A tyrosine set among the helices of ferritin, the iron-storage protein of Porphyromonas, marked the site for a 63-residue minibinder. The structures and binding effects described here were computed, and should be read as plausible estimates rather than measurements.

Target sequence: MKMTERLIAAINEQINKELYSAYLYRSMAMDTAERALDGVTNWLNLQSREEMGHAETMISYLEGRGVRPELKPIAGVPNSFGTLREILTQSLHHEQSITKSIEEIVKMATEDHDYGVRIFFEKFVVEQEEEEENAQHNLDRLDLIGEGAIAIFDKEMGMRE

Starting binder: RYMSPEEFLERLEDIEEEAEDDFDEESFRKLAELFLEAVEDNPDDMAEIARAFAKVIKRLEDQ

Predicted starting complex, target first:
Amino acid sequence: MKMTERLIAAINEQINKELYSAYLYRSMAMDTAERALDGVTNWLNLQSREEMGHAETMISYLEGRGVRPELKPIAGVPNSFGTLREILTQSLHHEQSITKSIEEIVKMATEDHDYGVRIFFEKFVVEQEEEEENAQHNLDRLDLIGEGAIAIFDKEMGMRE
Amino acid sequence: RYMSPEEFLERLEDIEEEAEDDFDEESFRKLAELFLEAVEDNPDDMAEIARAFAKVIKRLEDQ
Repeated sequence: MKMTERLIAAINEQINKELYSAYLYRSMAMDTAERALDGVTNWLNLQSREEMGHAETMISYLEGRGVRPELKPIAGVPNSFGTLREILTQSLHHEQSITKSIEEIVKMATEDHDYGVRIFFEKFVVEQEEEEENAQHNLDRLDLIGEGAIAIFDKEMGMRE
Repeated sequence: RYMSPEEFLERLEDIEEEAEDDFDEESFRKLAELFLEAVEDNPDDMAEIARAFAKVIKRLEDQ
């Protein structure tokens, strides 16, 4: 049940991906703020903080297992993102890629008989279902409301607490 | 009913003590249920909860 080297490496990579997610959402928030989309900006800033929290939680798990996490360079993110619809689409695809990597960690932990990692990461599998649903819902709402009434969509996005 | 982080730590210690060196499927089920309840009830404390959970897993591994 000792954590395998491949599982440690996968978790370190996941920490990097969560930090990249925080970085990505924060950059998107700067772009939308310049466009005066204050509601969307609030939504993206909150998402950025959640992703930072995910990384910190995974770091704490490794440290509790007696493993020092290893941080690697975080990839650069764009500073301009195109239309609001393109931003939301990129967010959905990003969350889908995160889901795949988390599911692979759960598979790895199961194969390794690492019950601790399996229990821990299954929480994030459930979290990712909500993240994908939220990302898809945002796209669906923008499409229903229409970009011609973007202020209505922006007000809706600003209701996130 | 909400589980505080302090209650989580107490119940975590109880499971560890009951297991002694008998680390079985029932012990994992109890740990999983406890962990999931605690993080659901305390989303702002997930890192602390995860660390405490991981430490128990480590100790049970090491016997």

The binder's helix 2 lay along the target's Tyr115, Ile119, Phe120 and Lys123. Helix 3 covered that central tyrosine, target Tyr61, and its neighbors from Thr57 to Gly66. Each candidate was made from the baseline, the best design up to that point.

## Candidate 1

Introducing A47S+F53Y+A54S into helix 3 gave a large decline in predicted binding. The serines hydrogen-bonded to target Thr57 and the backbone of Tyr61, but binder Tyr53 lost the phenylalanine's contacts with target Gly116 and Ile119. The new bonds probably could not repay lost packing and the burial of hydroxyl groups.

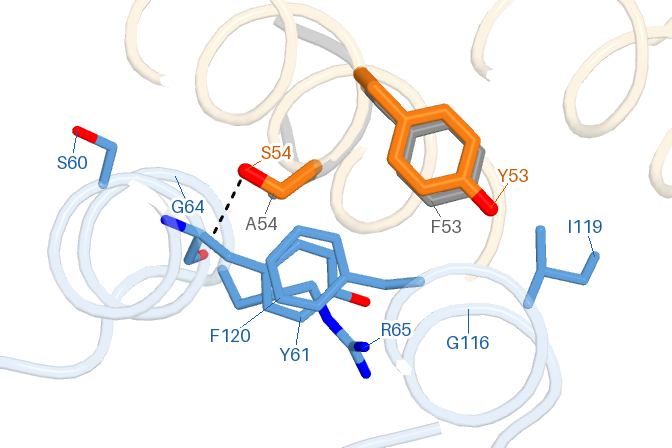
A54S and F53Y near target Tyr61, Gly64 and Ile119, with old side chains gray, new ones orange and target residues blue. Dashes in these pictures mark polar contacts in a single prediction; the text goes by what most predictions agree on, which may be fewer bonds.

## Candidate 2

A32K+A54G rendered the binder more potent in the predictions, and this became the baseline. On helix 2, Lys32 kept the alanine's contact with target Ile119 and added a salt bridge to Glu122. Binder Gly54 gave up most packing against target Tyr61, Gly64 and Arg65, but binder Ala50 reached Tyr61, and binder Lys55 made a backbone hydrogen bond with Gly64. Removing a methyl group may have let the helices settle closer, though either mutation could explain the gain.

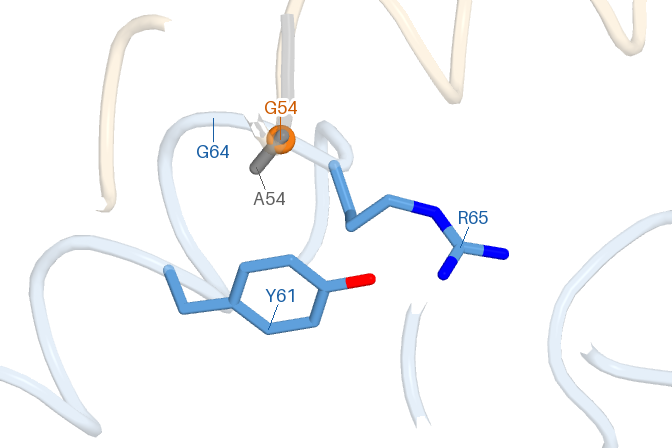
A54G beside target Tyr61, Gly64 and Arg65.

## Candidate 3

The F35M+R51T+F53M form was predicted to grip the target far less tightly, and had no reliable bound arrangement. It lacked both aromatic rings that had met target Ile119, along with the arginine that had paired with Glu63. Any of these losses could have mattered.

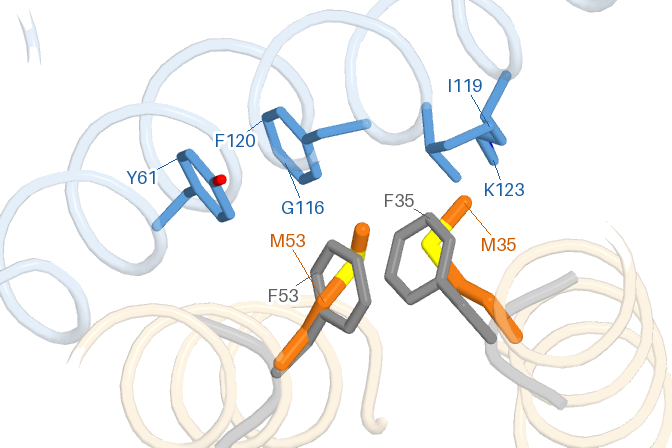
F53M and F35M with target Tyr61, Ile119, Phe120 and Lys123.

## Candidate 4

For R51N+K58L, expected binding was much weaker than the baseline's, and the placement was again uncertain. Binder Arg51 had lain against target Ser60 and bridged to Glu63, while binder Lys58 had touched Arg65 and Gly66. The shorter, uncharged replacements presumably suited this polar edge poorly.

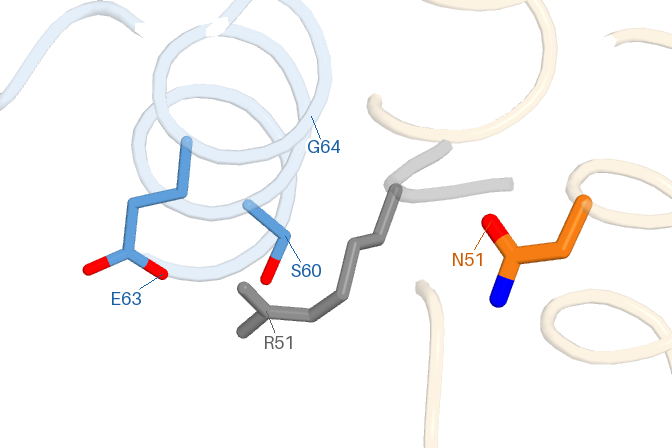
R51N, laid onto the earlier design's pose, near target Ser60, Glu63 and Gly64.

## Candidate 5

Introducing A50I+R51H+I57Q brought a steep fall in predicted binding, with no dependable docking. The mutations added bulk against target Tyr61 and Phe120, removed the arginine opposite Glu63, and put an amide where isoleucine had met Arg65 and Gly116. Their effects could not be separated.

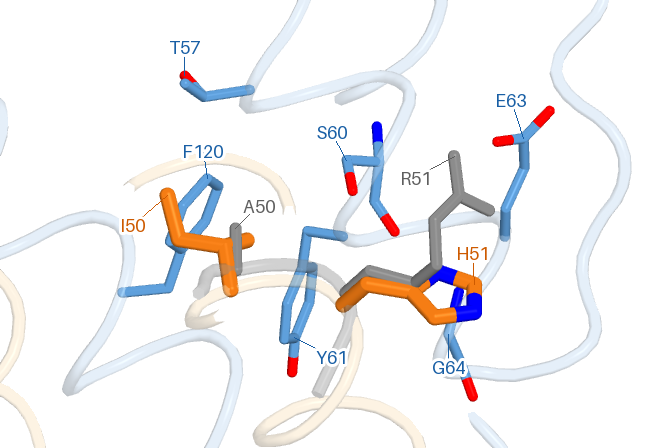
R51H and A50I among target Ser60, Tyr61, Glu63 and Phe120.

## Candidate 6

L36F+E40D+I57M made the binder more potent by prediction, and all three mutations entered the baseline. On helix 2, Phe36 extended the leucine's contact with target Lys123 to Glu122. Binder Asp40 formed a salt bridge with Lys123, despite the like charge of target Glu127 nearby, where the glutamate had found no steady partner. Binder Met57 kept target Gly116 and exchanged Arg65 for Tyr115, whose ring plausibly suited a flexible, nonpolar chain.

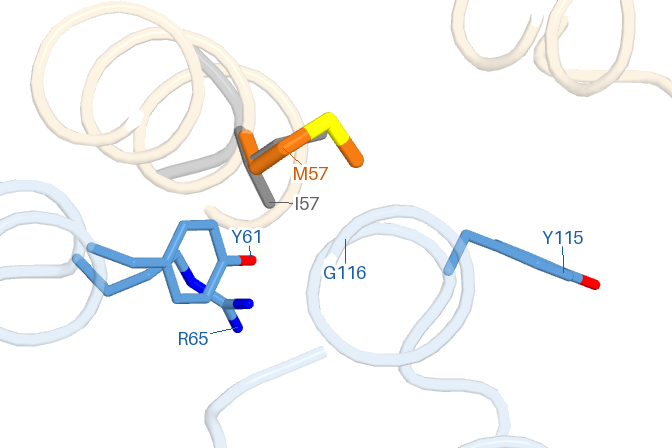
I57M with target Tyr61, Arg65, Tyr115 and Gly116.

## Candidate 7

The F35L+F53W+E61D form gripped less tightly in the model. Binder Trp53 added target Phe120 and a hydrogen bond to the Gly116 backbone, and binder Asp61 kept the salt bridge to Arg65. However, binder Leu35 fell short of target Lys123, and packing on Tyr115, Arg118 and Glu63 thinned elsewhere. The larger indole may have displaced its neighbors.

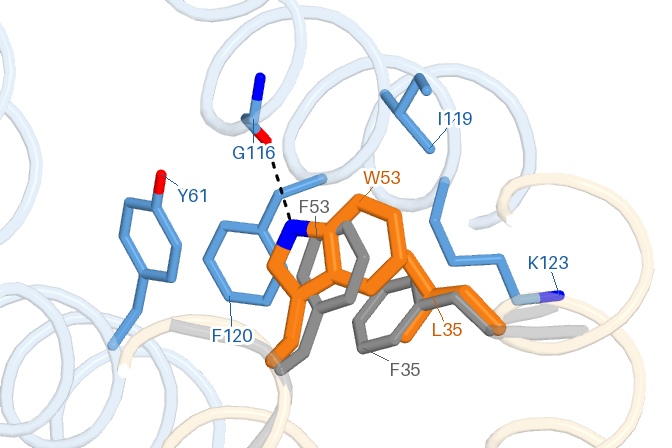
F53W and F35L against target Gly116, Ile119, Phe120 and Lys123.

## Candidate 8

For K55R+E61D, expected binding was on par with the baseline, which was retained. Binder Arg55 kept the hydrogen bond to target Gly64, a backbone interaction needing no particular side chain. Binder Asp61 still paired with target Arg65, and traded contact with Lys2 for a backbone bond to Met1. Both charges were conserved, which probably explained the tolerance.

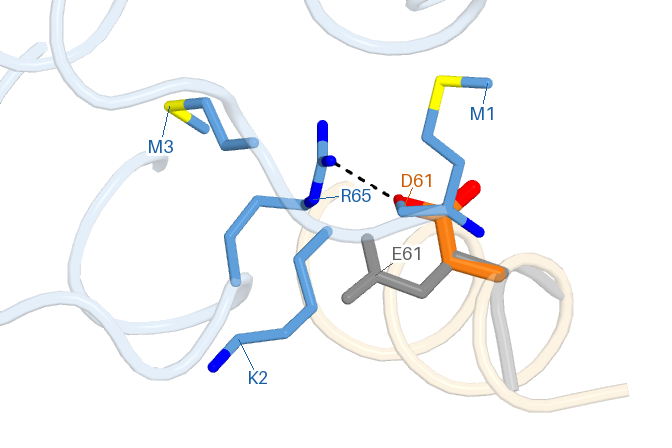
E61D beside target Met1, Lys2 and Arg65.

## Candidate 9

Introducing A47M+A50Y+M57S produced a large drop in predicted binding. Binder Met47 and Tyr50 both reached target Thr57, but position 50 lost Tyr61. Binder Ser57 hydrogen-bonded to that tyrosine while abandoning target Tyr115 and Gly116. Helix 3 seemed to have gained bulk where room was scarce and lost it where it was useful.

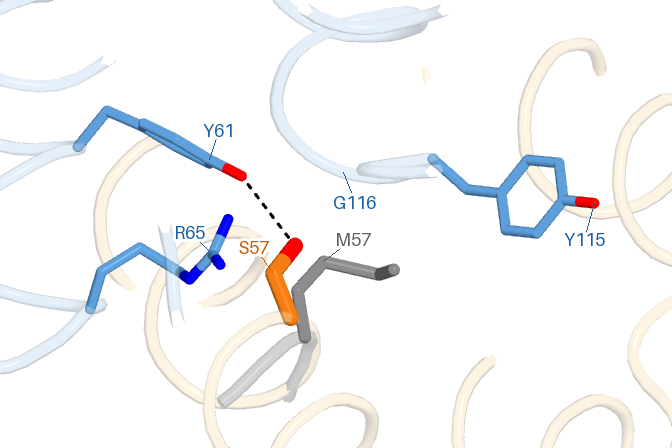
M57S with target Tyr61, Arg65, Tyr115 and Gly116.

## Candidate 10

D40K+M57N left the binder far less potent in the calculations. Reversing the charge at binder position 40 removed the salt bridge to target Lys123. Binder Asn57 replaced methionine's packing with hydrogen bonds to target Met1, Asp114 and Tyr115, and binder Glu61 lost its bridge to Arg65. The new polar bonds apparently did not compensate.

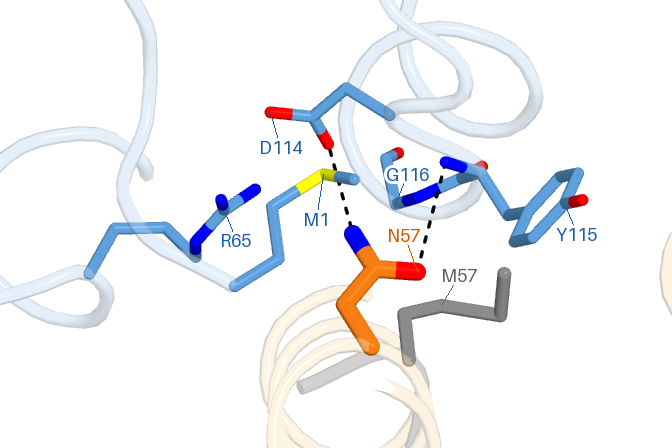
M57N near target Met1, Asp114 and Tyr115, with the old binder laid onto the new pose.

## Candidate 11

The F36L+M46W+A50L form was modelled as holding the target much less tightly. Binder Leu36 lost target Glu122, while Trp46 and Leu50 added contacts with target Lys123 and Thr57, respectively. Packing on target Glu63 and Gly66 disappeared, suggesting that the larger residues had wedged helix 3 out of place.

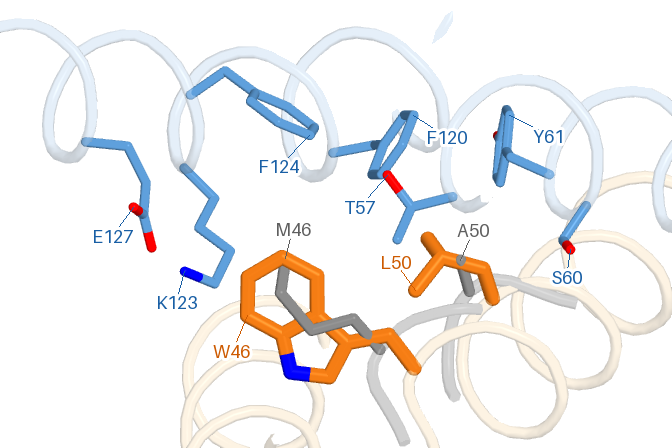
A50L and M46W near target Thr57, Tyr61, Phe120 and Lys123.

## Candidate 12

For F35I+A50V, expected binding fell far below the baseline's, and the binder docked differently. Its Ile35 kept target Ile119 but lost Phe120 and Lys123, and its Val50 had no steady contact where alanine had met Tyr61 and Phe120. Beta-branched side chains are bulky near the backbone and may have fitted this close interface poorly.

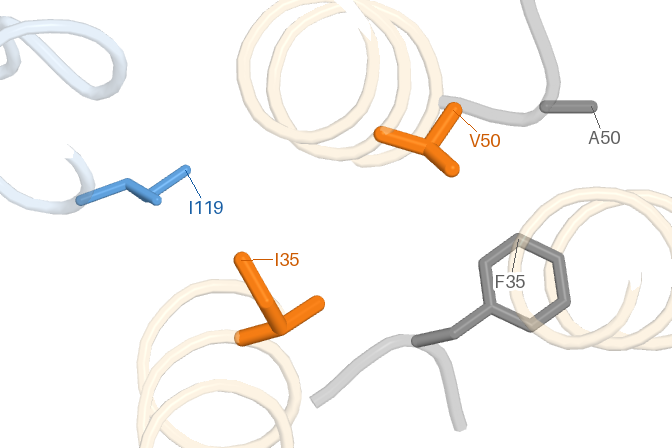
F35I and A50V with target Ile119, the old binder laid onto the new pose.

## Candidate 13

Introducing D40Y+A47L gave a decline in predicted binding. Binder Tyr40 forfeited the salt bridge to target Lys123 and found no replacement. Binder Leu47 packed on target Glu56 and Thr57, which alanine had only grazed, but binder Arg51 slipped off Ser60. The lost charge pair likely contributed.

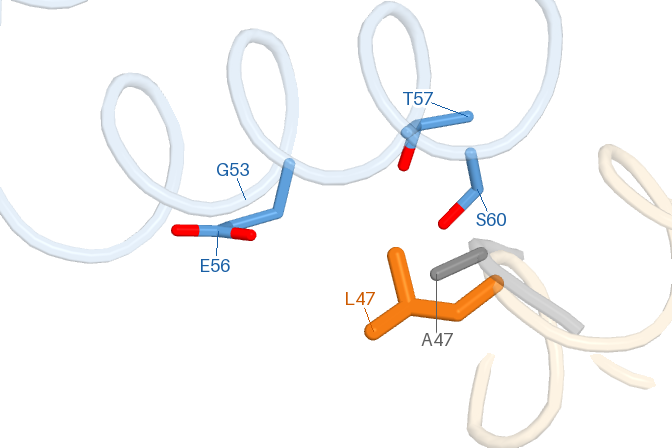
A47L facing target Glu56, Thr57 and Ser60.

## Candidate 14

K32M+F36Y made the binder less potent, according to the model. Its Met32 still touched target Ile119 but could not form a salt bridge with Glu122. Its Tyr36 also left Glu122, while gaining Ile119 and a hydrogen bond to the Lys123 backbone. Losing both links to the glutamate was a plausible cause.

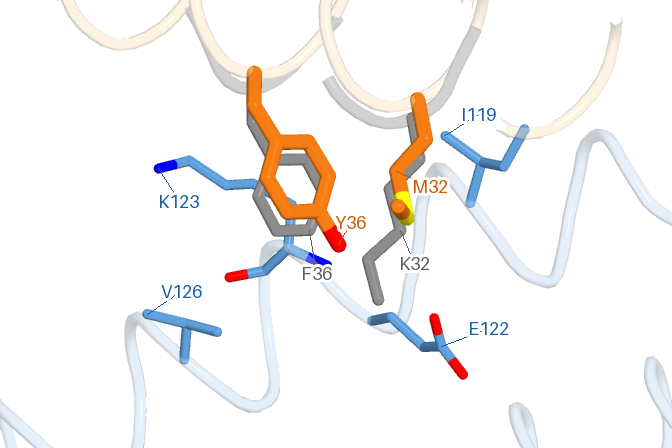
F36Y and K32M along target Ile119, Glu122 and Lys123.

## Candidate 15

The F23D+F28Y+A47W form had a far looser predicted grip and sat in a different position. Binder Phe23, in a loop, and Phe28, on helix 2, had both packed on target Tyr115, with Phe28 also covering Arg118 and Ile119. None of the three new residues made steady contact. Added polarity at this patch, or tryptophan's bulk, may have dislodged the binder.

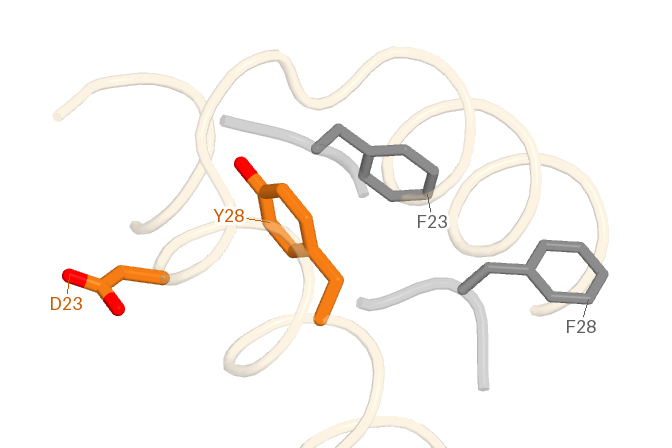
F28Y and F23D, with the old binder laid onto the new pose and no target residue near enough to draw.

## Candidate 16

For F36Y+F53V+E61D, expected binding was weaker than the baseline's. Binder Tyr36 again lost target Glu122, and the small Val53 scarcely reached target Tyr61, leaving Gly116 and Ile119 altogether. Binder Asp61 kept its salt bridge and had been tolerated in candidate 8, so the other two mutations were likelier causes.

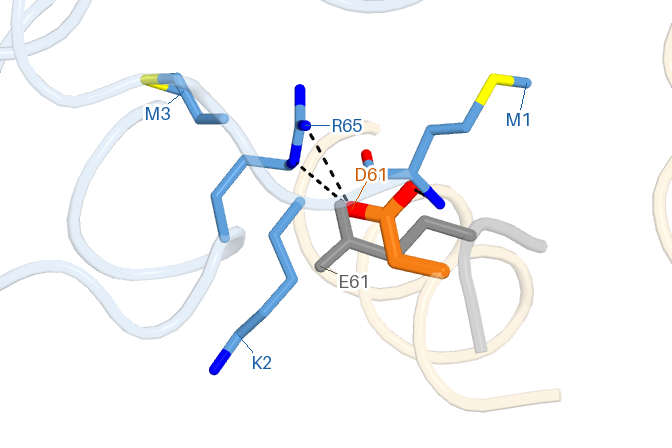
E61D near target Met1, Lys2 and Arg65.

## Candidate 17

Introducing F53L+K55N+M57H led to a large loss of predicted binding. Binder Leu53 exchanged target Gly116 and Ile119 for Phe120, and binder Asn55 kept only its backbone bond to Gly64. Binder His57 retained methionine's partners, adding target Arg65 and a hydrogen bond to Gly116. These contacts did not readily explain so large a drop.

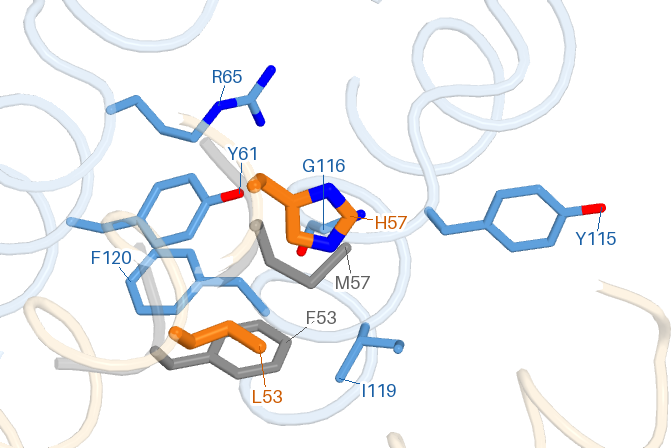
M57H and F53L among target Tyr61, Tyr115, Gly116 and Phe120.

## The resulting design

Candidate 6 was the best overall, carrying A32K+L36F+E40D+A54G+I57M. It was predicted to bind far better than the starting design, with a confidently modelled interface.

Final binder: RYMSPEEFLERLEDIEEEAEDDFDEESFRKLKELFFEAVDDNPDDMAEIARAFGKVMKRLEDQ

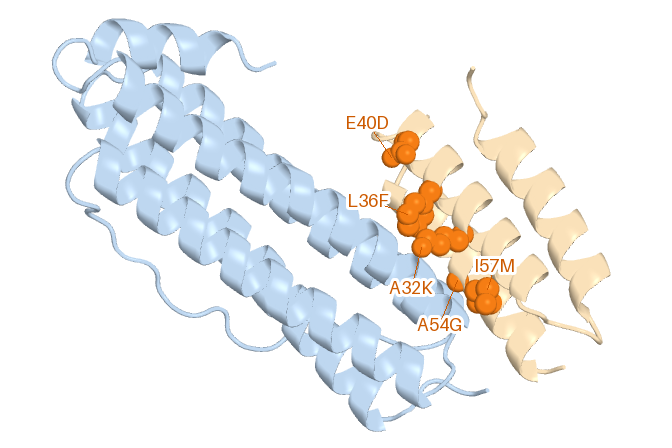
The whole final complex, with the target pale blue, the binder pale orange and side chains that differ from the start as orange spheres.

## What the target wanted

The predictions favored a nonpolar center over the target's Tyr61, Tyr115, Ile119 and Phe120, supplied by binder phenylalanines 23, 28, 35 and 53 and by Met57, with Phe36 alongside. They also favored small residues where helix 3 approached the target: alanine at 47 and 50, and glycine at 54. Around the rim they favored complementary charges, with binder Lys32, Asp40, Arg51 and an acid at 61 facing target Glu122, Lys123, Glu63 and Arg65, respectively.

The changes to avoid, by these predictions, were enlarging binder positions 47 or 50, replacing the phenylalanines, putting polar residues at 57, and breaking the salt bridges. Extra hydrogen bonds repeatedly failed to offset lost packing. Because every candidate combined mutations, these preferences remained inferences from recurring patterns.